# Fitting a nanobody to a restriction endonuclease domain

How can one binder satisfy a surface where greasy and charged side chains lie close together? The site on this target, a restriction endonuclease domain-containing protein from Acidobacteriota, spans a helix, several strands and a loop. It mixes leucines and aromatic rings with arginines and glutamates, so a partner must cover nonpolar groups without stranding polar ones.

All structures and binding outcomes here are computed by a model, not measured.

Target sequence: MKKFEEVLALYRRHGWQLARVLMSEESRGGLPQSVGVGADLFGDVPVNESVVDAMWFRREAQEGREAWELRLVGDPPFALLEVFEPDEAEEDREDVRREMEARLRERAAPPA

Starting nanobody: QVQLQESGGGLVQAGGSLRLSCAASGNIFSTNYMGWYRQAPGKEREFVAAIYGNSVTFYADSVKGRFTISRDNAKNTVYLQMNSLKPEDTAVYYCASLLYDYWGQGTQVTVSS

The predicted pose of the binder on its target:
């Protein structure tokens, strides 16, 4: 949780908004199960189970564009970014975001 | 370790131009999100412009069309070309790396009327 708080504070200082949280079983196992995980910290933002700890951030860009960044929660820092045009369909944007999550998982995977 | 150093600030008359540089010492990946921010006396620091990769750019509405951010990876340097400057552009300008939360020392830009 403390690493998540640090990353959140960092991105907010740079003008980004939290959009989603990916939380590993290990990180989630240290939290109460009775309410939405991190409600005080994450508000209404979706928290999904993942094999990695990561956070999605978004910010508005000019002319209706929207930037999304997937930030690994951990050391060393790592992130992936994509910019969406205003006329892109949401299902296409979500396909791209799924691909970014797959790339992040591959980077975090132990060597064979 | 990355250190950021801004240069190119100074005094300029309204309507004039300046080019700010942000030189990085150390390894900056071309995929790092690099930004320019500014802070005028008595105001909060505000976003000005950012660049990701070689050509993905972001601008605050107040500077769009007047300022251009660019990057030279061979020189490990990010630039902010500021045209049609106005007195309200007067501020200390900071360069920053989002990924590592590194900030430069700032460079003063003063636009006289």
């Amino acid at each position: 949780m403390k690493k998540f708080e640090e990353v959140l504070a960092l991105y907010r200082r740079h003008g980004w908004q939290l959009a989603r949280v990916l939380m590993s079983e290990e990180s989630r196992g240290g939290l109460p199960q009775s309410v939405g995980v991190g409600a005080d910290l994450f508000g209404d933002v979706p928290v999904n189970e993942s094999v990695v700890d990561a956070m999605w951030f978004r910010r508005e860009a000019q002319e209706g564009r929207e930037a999304w960044e997937l930030r690994l929660v951990g050391d060393p820092p790592f992130a992936l970014l994509e910019v969406f045009e205003p006329d892109e369909a949401e299902e296409d944007r979500e396909d791209v975001r799924r691909e970014m999550e797959a790339r992040l998982r591959e980077r975090a995977a132990p060597p064979a | 370790q990355v250190q950021l150093q801004e240069s190119g600030g100074g005094l300029v008359q309204a309507g004039g131009s300046l080019r700010l540089s942000c030189a990085a010492s150390g390894n900056i990946f071309s995929t790092n999100y690099m930004g320019w921010y500014r802070q005028a006396p008595g105001k909060e620091r505000e976003f000005v412009a950012a660049i990701y990769g070689n050509s993905v750019t972001f601008y605050a509405d107040s500077v769009k069309g007047r300022f251009t951010i660019s990057r030279d990876n061979a020189k490990n340097t990010v630039y902010l070309q500021m045209n049609s400057l106005k007195p309200e552009d007067t501020a200390v300008y900071y360069c920053a790396s989002l990924l590592y939360d590194y900030w430069g020392q700032g460079t003063q830009v003063t636009v006289s009327s």

Numbering runs sequentially along each chain and follows no antibody scheme. Target residues are labelled as such, and all others belong to the binder. Each candidate is built from and compared with the template, the best design so far, beginning with the starting nanobody.

## 1. Y59I and D101S

What happens when Y59I in CDR2 accompanies D101S in CDR3?

Result: Predicted binding is reduced, and the template stays. The candidate has no reliable docked structure. In the template, Y59 rests on target Q62, while D101 touches target L10, forms a salt bridge with target R13 and hydrogen-bonds to target H14. Losing that charge could be costly, but the two mutations cannot be separated.

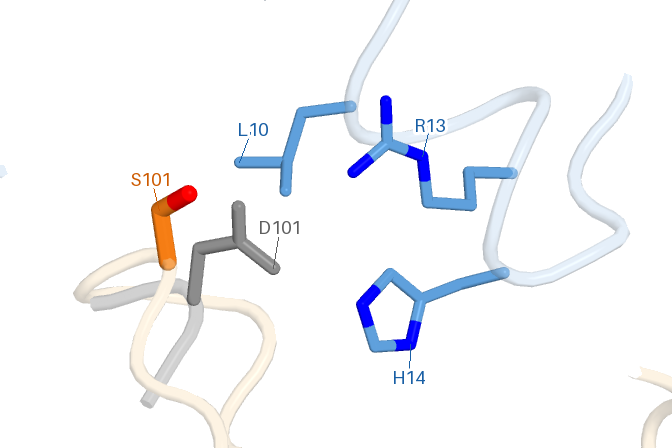
D101S beside target L10, R13 and H14, with the old side chain gray, the new one orange and target residues blue. In every panel, a dashed line is a polar contact in that particular model; the discussion ignores those that don't recur across predictions.

## 2. Y33F and A96H

How does the design respond to Y33F in CDR1 and A96H in CDR3?

Result: The candidate outperforms in silico and becomes the template. Without its hydroxyl, residue 33 still lies against target W16 but leaves target L81. A96 only grazes target H14, whereas the larger H96 packs against it. Filling that space may help, although this pair alone cannot assign the credit.

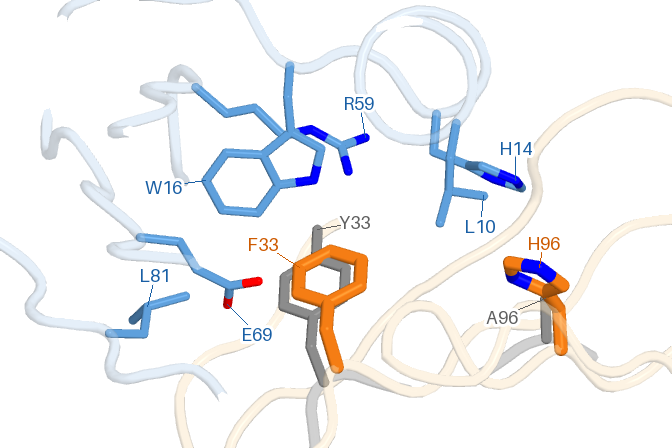
Y33F and A96H with target L10, H14, W16, R59, E69 and L81.

## 3. Y59L and L98V

What follows from Y59L in CDR2 together with L98V in CDR3?

Result: The pair is predicted to destabilize the complex severely and is discarded. No trustworthy binding geometry emerges. L98 normally nestles among target L10, Y11, H14 and W16, which the shorter valine may struggle to reach. Y59, resting on target Q62, is also replaced, so either mutation could be responsible.

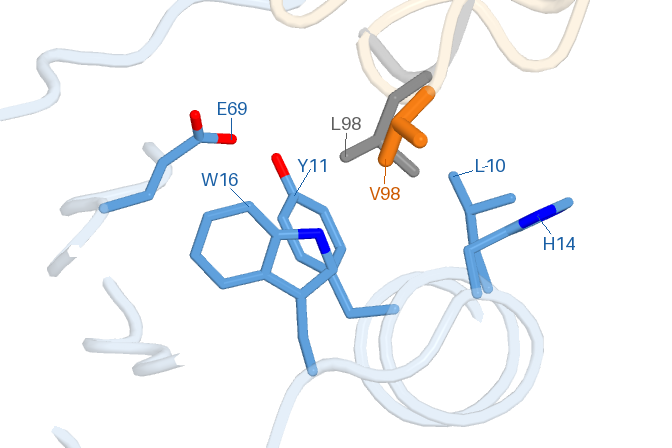
L98V among target L10, Y11, H14, W16 and E69.

## 4. F33E

What does an acidic side chain do at position 33 in CDR1?

Result: Predicted binding is essentially unchanged with F33E, so the template keeps F33. The ring's packing on target W16 gives way to glancing contact with target H14 and W16, while F58 gains contact with target E60. The aromatic ring appears dispensable, but glutamate finds no strong partner here.

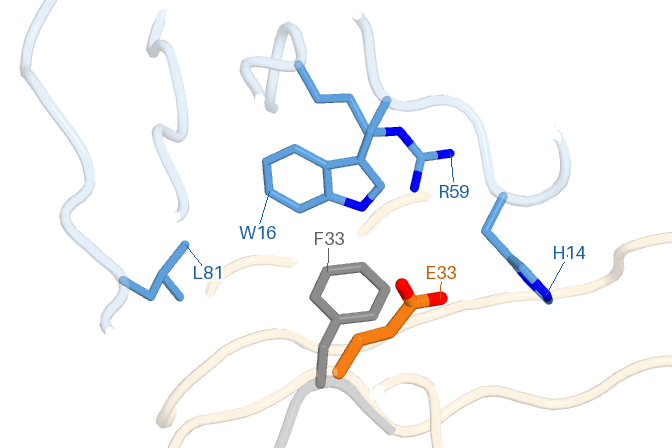
F33E near target H14, W16, R59 and L81.

## 5. Y52L and F58L

What if two CDR2 aromatics become leucines, through Y52L and F58L?

Result: Predicted binding is greatly improved, and both mutations enter the template. Y52 packs on target L81, and L52 reaches target W16 as well. Residue 58 keeps target R59 and A61 while trading target A67 for Q62. Compact, branched side chains may fit these strands more snugly than flat rings, though the gain belongs to the pair.

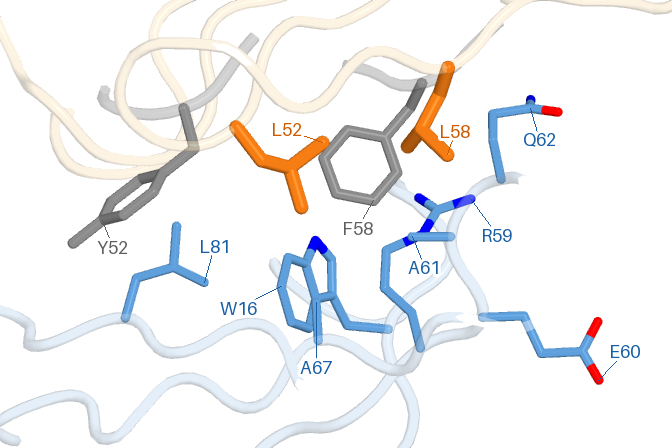
Y52L and F58L with target W16, R59, E60, A61, Q62, A67 and L81.

## 6. N32W

How does a large aromatic residue fare at position 32 in CDR1?

Result: N32W is predicted to diminish binding and is not kept. Asparagine hydrogen-bonds to the backbone of target A79, whereas tryptophan leans on target L81. The new nonpolar contact apparently does not repay the loss of a small, well-placed amide.

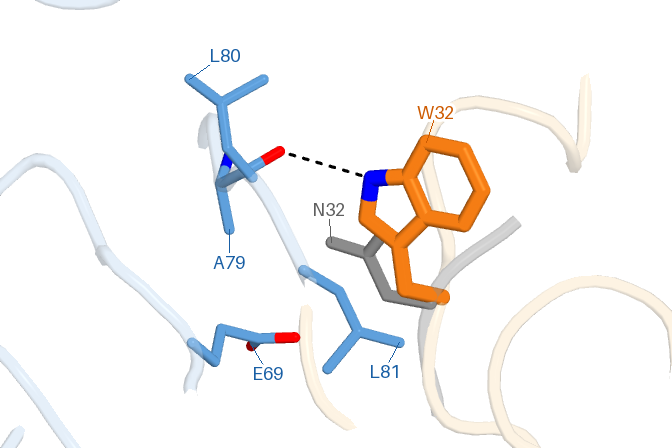
N32W beside target E69, A79, L80 and L81.

## 7. A50L and L52Y

What is the effect of A50L combined with L52Y, both in CDR2?

Result: The candidate is much less likely to bind, by the model, and the template stands. A50 has no consistent target contact, and L50 merely brushes target R59. The restored Y52 retains target L81 but loses target W16. Y59 gains a backbone hydrogen bond to target Q62, which K64 now touches too. The added bulk may shift the binder, but neither mutation is isolated.

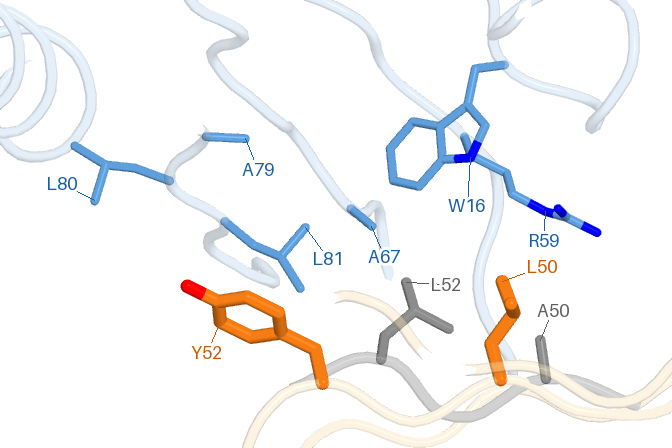
A50L and L52Y with target W16, R59, A67, A79, L80 and L81.

## 8. L99P

What does proline do at position 99 in CDR3?

Result: L99P underperforms badly in silico and is dropped. L99 packs on target R71, P77 and F78, and its backbone hydrogen-bonds to target R71. Proline keeps the packing and adds target A79, but that bond disappears and neighbouring L98 loses target W16. Proline's rigid ring probably reshapes the loop. New contacts, V56 with target R65 and a hydrogen bond from H96 to target H14, do not compensate.

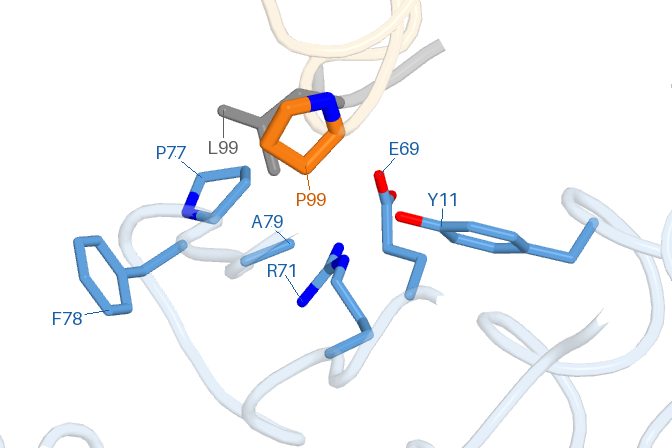
L99P with target Y11, E69, R71, P77, F78 and A79.

## 9. N32W and A50L

How do N32W in CDR1 and A50L in CDR2 behave together?

Result: Predicted binding is sharply reduced, so neither is adopted. The hydrogen bond from N32 to target A79 is gone, W32 only skims target A79 and L81, and L50 hardly reaches target R59. L52 also loses target W16, and L58 loses target R59. Because N32W alone costs less, A50L probably adds harm, perhaps by pushing CDR2 away.

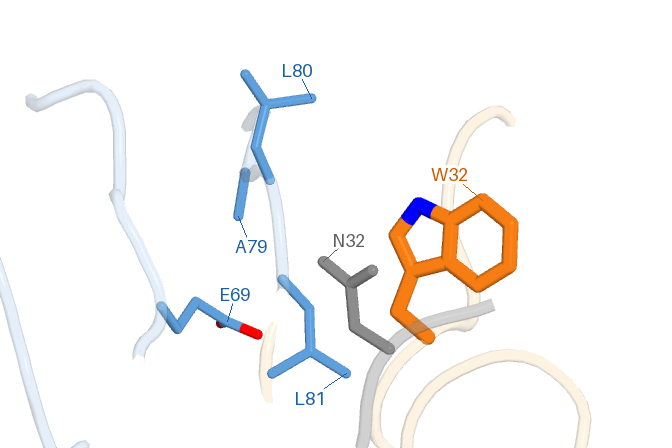
N32W near target E69, A79, L80 and L81.

## 10. L52R

What happens with a positive charge at position 52 in CDR2?

Result: L52R is predicted to destabilize the complex greatly, and leucine stays. The model cannot place this candidate with confidence. L52 lies against target W16 and L81, a nonpolar setting that is probably a poor home for a long, charged arginine.

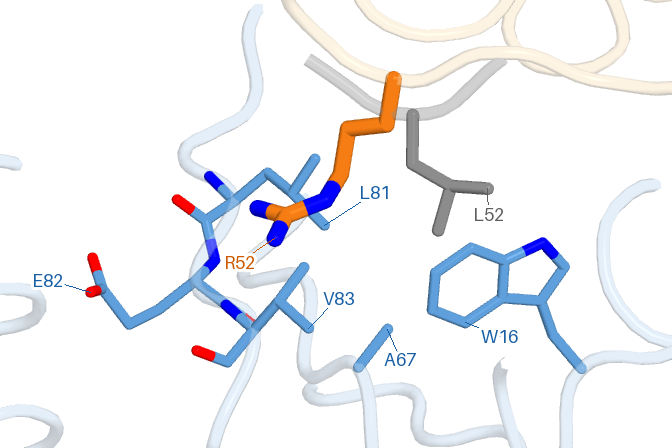
L52R, laid onto the earlier design's pose, with target W16, A67, L81, E82 and V83.

## 11. F33E

What does F33E do in a template that contains L52 and L58?

Result: It is predicted to boost binding and joins the template. Where F33 simply packs on target W16, E33 hydrogen-bonds to it and forms a salt bridge with target R59. N32 also gains a hydrogen bond to target E69. The same mutation makes no real difference in candidate 4, so the CDR2 leucines may let the carboxylate reach its partners. A mutation's value can depend on its neighbours.

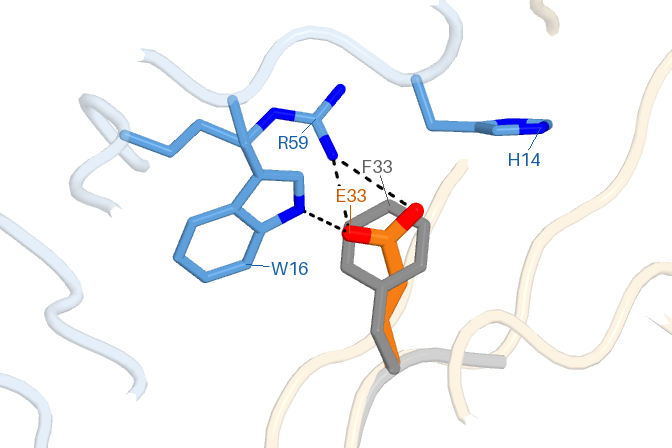
F33E with target H14, W16 and R59.

## 12. T31G and N32R

What comes of changing adjacent CDR1 residues with T31G and N32R?

Result: The candidate is less likely to bind, by the model, and is set aside. Glycine gives up threonine's faint touch on target L81. Arginine might seem a natural partner for target E69, but it bonds to the backbone of target A79 instead, and the N32 bond to target E69 is lost. Its length may be unsuitable, though glycine's flexibility could also contribute.

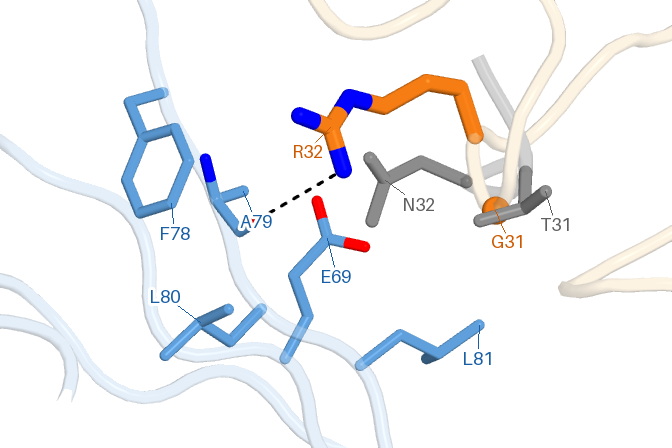
T31G and N32R with target E69, F78, A79, L80 and L81.

## 13. L99M

How does methionine compare with leucine at position 99 in CDR3?

Result: With L99M, predicted binding is reduced, and the template keeps L99. Methionine preserves the backbone hydrogen bond to target R71 and the packing on target P77 and F78. However, it swaps packing on target R71 for target A79, and N32 loses its bond to target E69. Leucine's branched shape seems to matter as well as its greasiness.

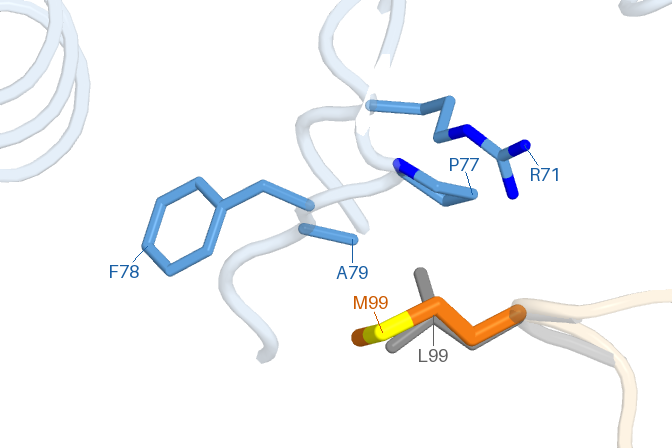
L99M against target R71, P77, F78 and A79.

## 14. E33L

What if position 33 in CDR1 takes an aliphatic side chain?

Result: E33L is predicted to diminish binding substantially, so E33 remains. Leucine packs on target W16 but can form neither the hydrogen bond to it nor the salt bridge with target R59. N32 gains contact with target L81. In this template, glutamate's polar interactions appear to be worth much more than nonpolar packing.

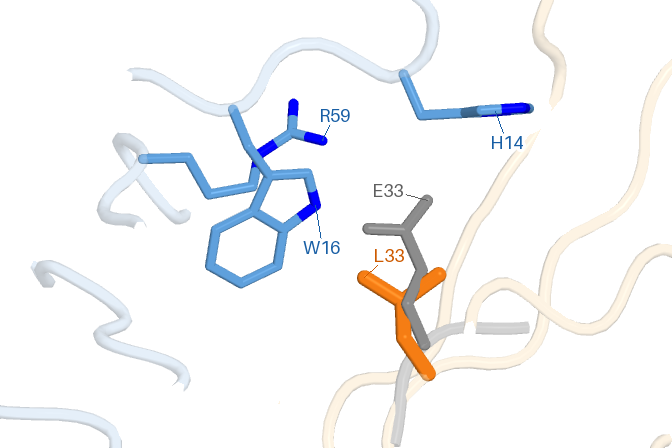
E33L beside target H14, W16 and R59.

## 15. N32F and L52F

How do phenylalanines in CDR1 and CDR2, from N32F and L52F, affect the design?

Result: The candidate underperforms in silico and is not carried forward. F32 rests on target A79 in place of the hydrogen bond to target E69. F52 keeps target W16 and spreads onto target R59, A61 and A67, while E33 gains packing on target W16. Broader contact does not ensure a better prediction. The lost hydrogen bond may explain this, but the ring at 52 could share the blame.

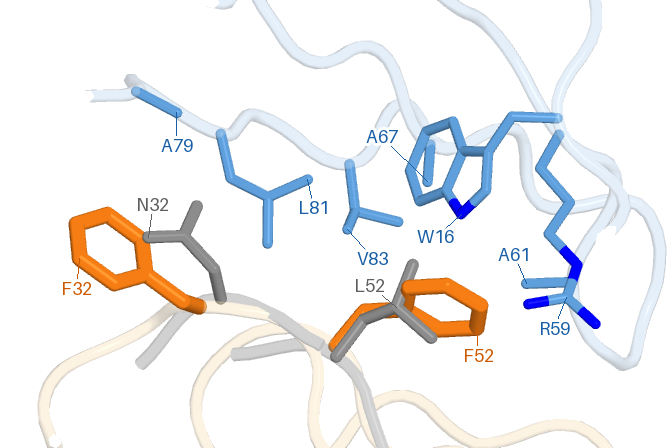
N32F and L52F with target W16, R59, A61, A67, A79, L81 and V83.

## 16. L52D

What does a short, acidic residue do at position 52 in CDR2?

Result: Predicted binding is heavily reduced by L52D, and the template holds. Aspartate touches target L81 instead of target W16, and N32 loses its bond to target E69. Together with L52R, this suggests that the nonpolar patch tolerates neither sign of charge.

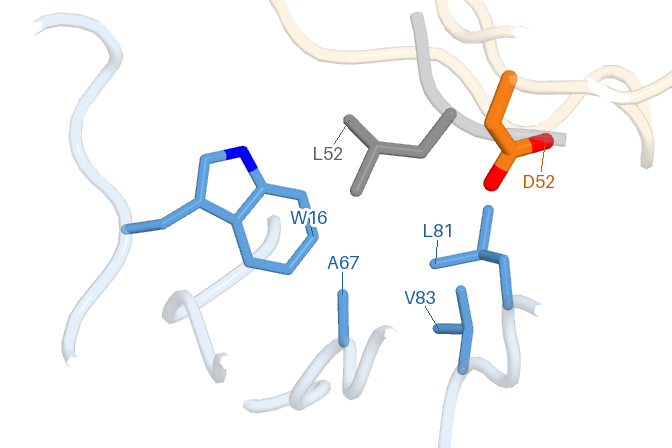
L52D near target W16, A67, L81 and V83.

## 17. G53S

What follows from adding a small side chain at position 53 in CDR2?

Result: G53S is predicted to destabilize the complex, so glycine is retained. Both residues just graze target L81, which does not explain the difference. Elsewhere, N32 loses its bond to target E69 and L52 slips off target W16. Glycine may permit a loop shape that supports those contacts.

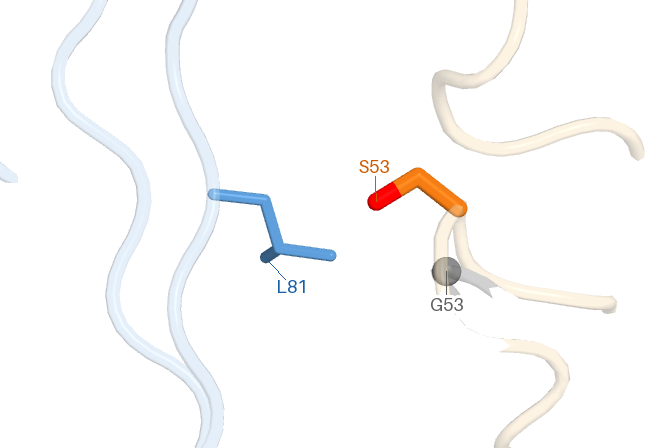
G53S next to target L81.

## 18. H96A

What happens when position 96 in CDR3 returns to alanine?

Result: H96A makes the design less likely to bind, by the model, and H96 stays. Packing against target H14 dwindles to a marginal touch. This reversal isolates one mutation from candidate 2 and supports a contribution from histidine in the current template, probably through ring contact that a methyl group cannot supply.

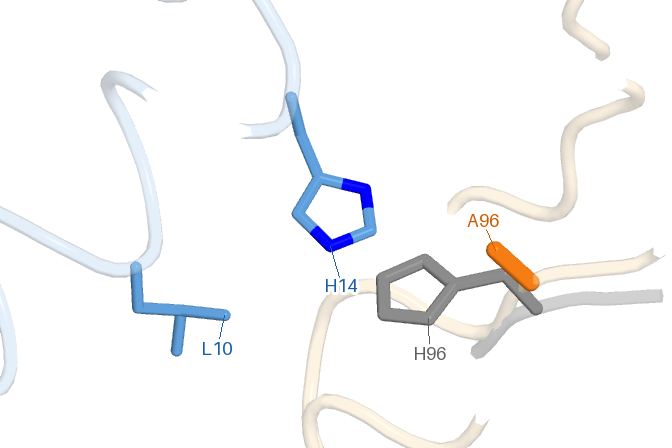
H96A with target L10 and H14.

## 19. L58N and D101L

What is the outcome of L58N in CDR2 paired with D101L in CDR3?

Result: The candidate underperforms by a wide margin in silico and is rejected. No dependable complex is predicted. A polar amide replaces the leucine lying on target R59 and A61, and a leucine replaces the aspartate that touches target L10 and pairs with target R13. Either loss could account for the decline.

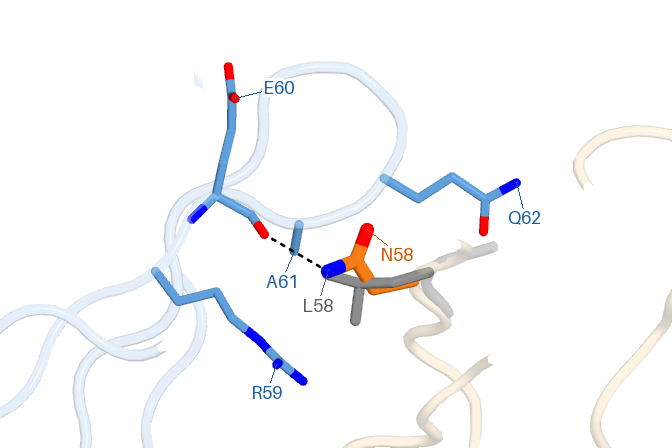
L58N beside target R59, E60, A61 and Q62.

## The resulting design

The best design is candidate 11, which differs from the start by Y33E, Y52L, F58L and A96H. Its predicted binding is greatly improved, and its interface is modelled with confidence.

Final nanobody: QVQLQESGGGLVQAGGSLRLSCAASGNIFSTNEMGWYRQAPGKEREFVAAILGNSVTLYADSVKGRFTISRDNAKNTVYLQMNSLKPEDTAVYYCHSLLYDYWGQGTQVTVSS

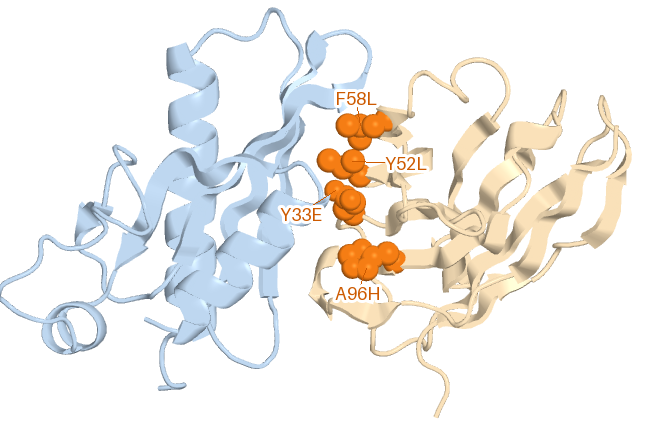
The whole final complex, with the target pale blue, the binder pale orange and side chains that differ from the start as orange spheres.

## What this target wants from a binder

Along the target's helix, the predictions favor a ring at 96 against target H14, which framework Y37 and W103 also contact. L98 sits among target L10, Y11, H14 and W16, and acidic D101 pairs with target R13. Both are worth preserving, although neither is mutated alone. Next door, L99 supplies branched packing and a backbone bond to target R71, and Y100 rests on target P77.

Across the strands, the predictions favor compact nonpolar residues in CDR2: L52 on target W16, L58 on target R59 and A61, and V56 on target R65 and V83. With those leucines present, they favor glutamate at 33 for target W16 and R59, and a small amide at 32 for target E69.

The model argues against charge at 52, leucine at 33, proline or methionine at 99, and serine at 53. Bulky residues at 32 and 50 also look unpromising, with the evidence at 50 coming only from paired mutations.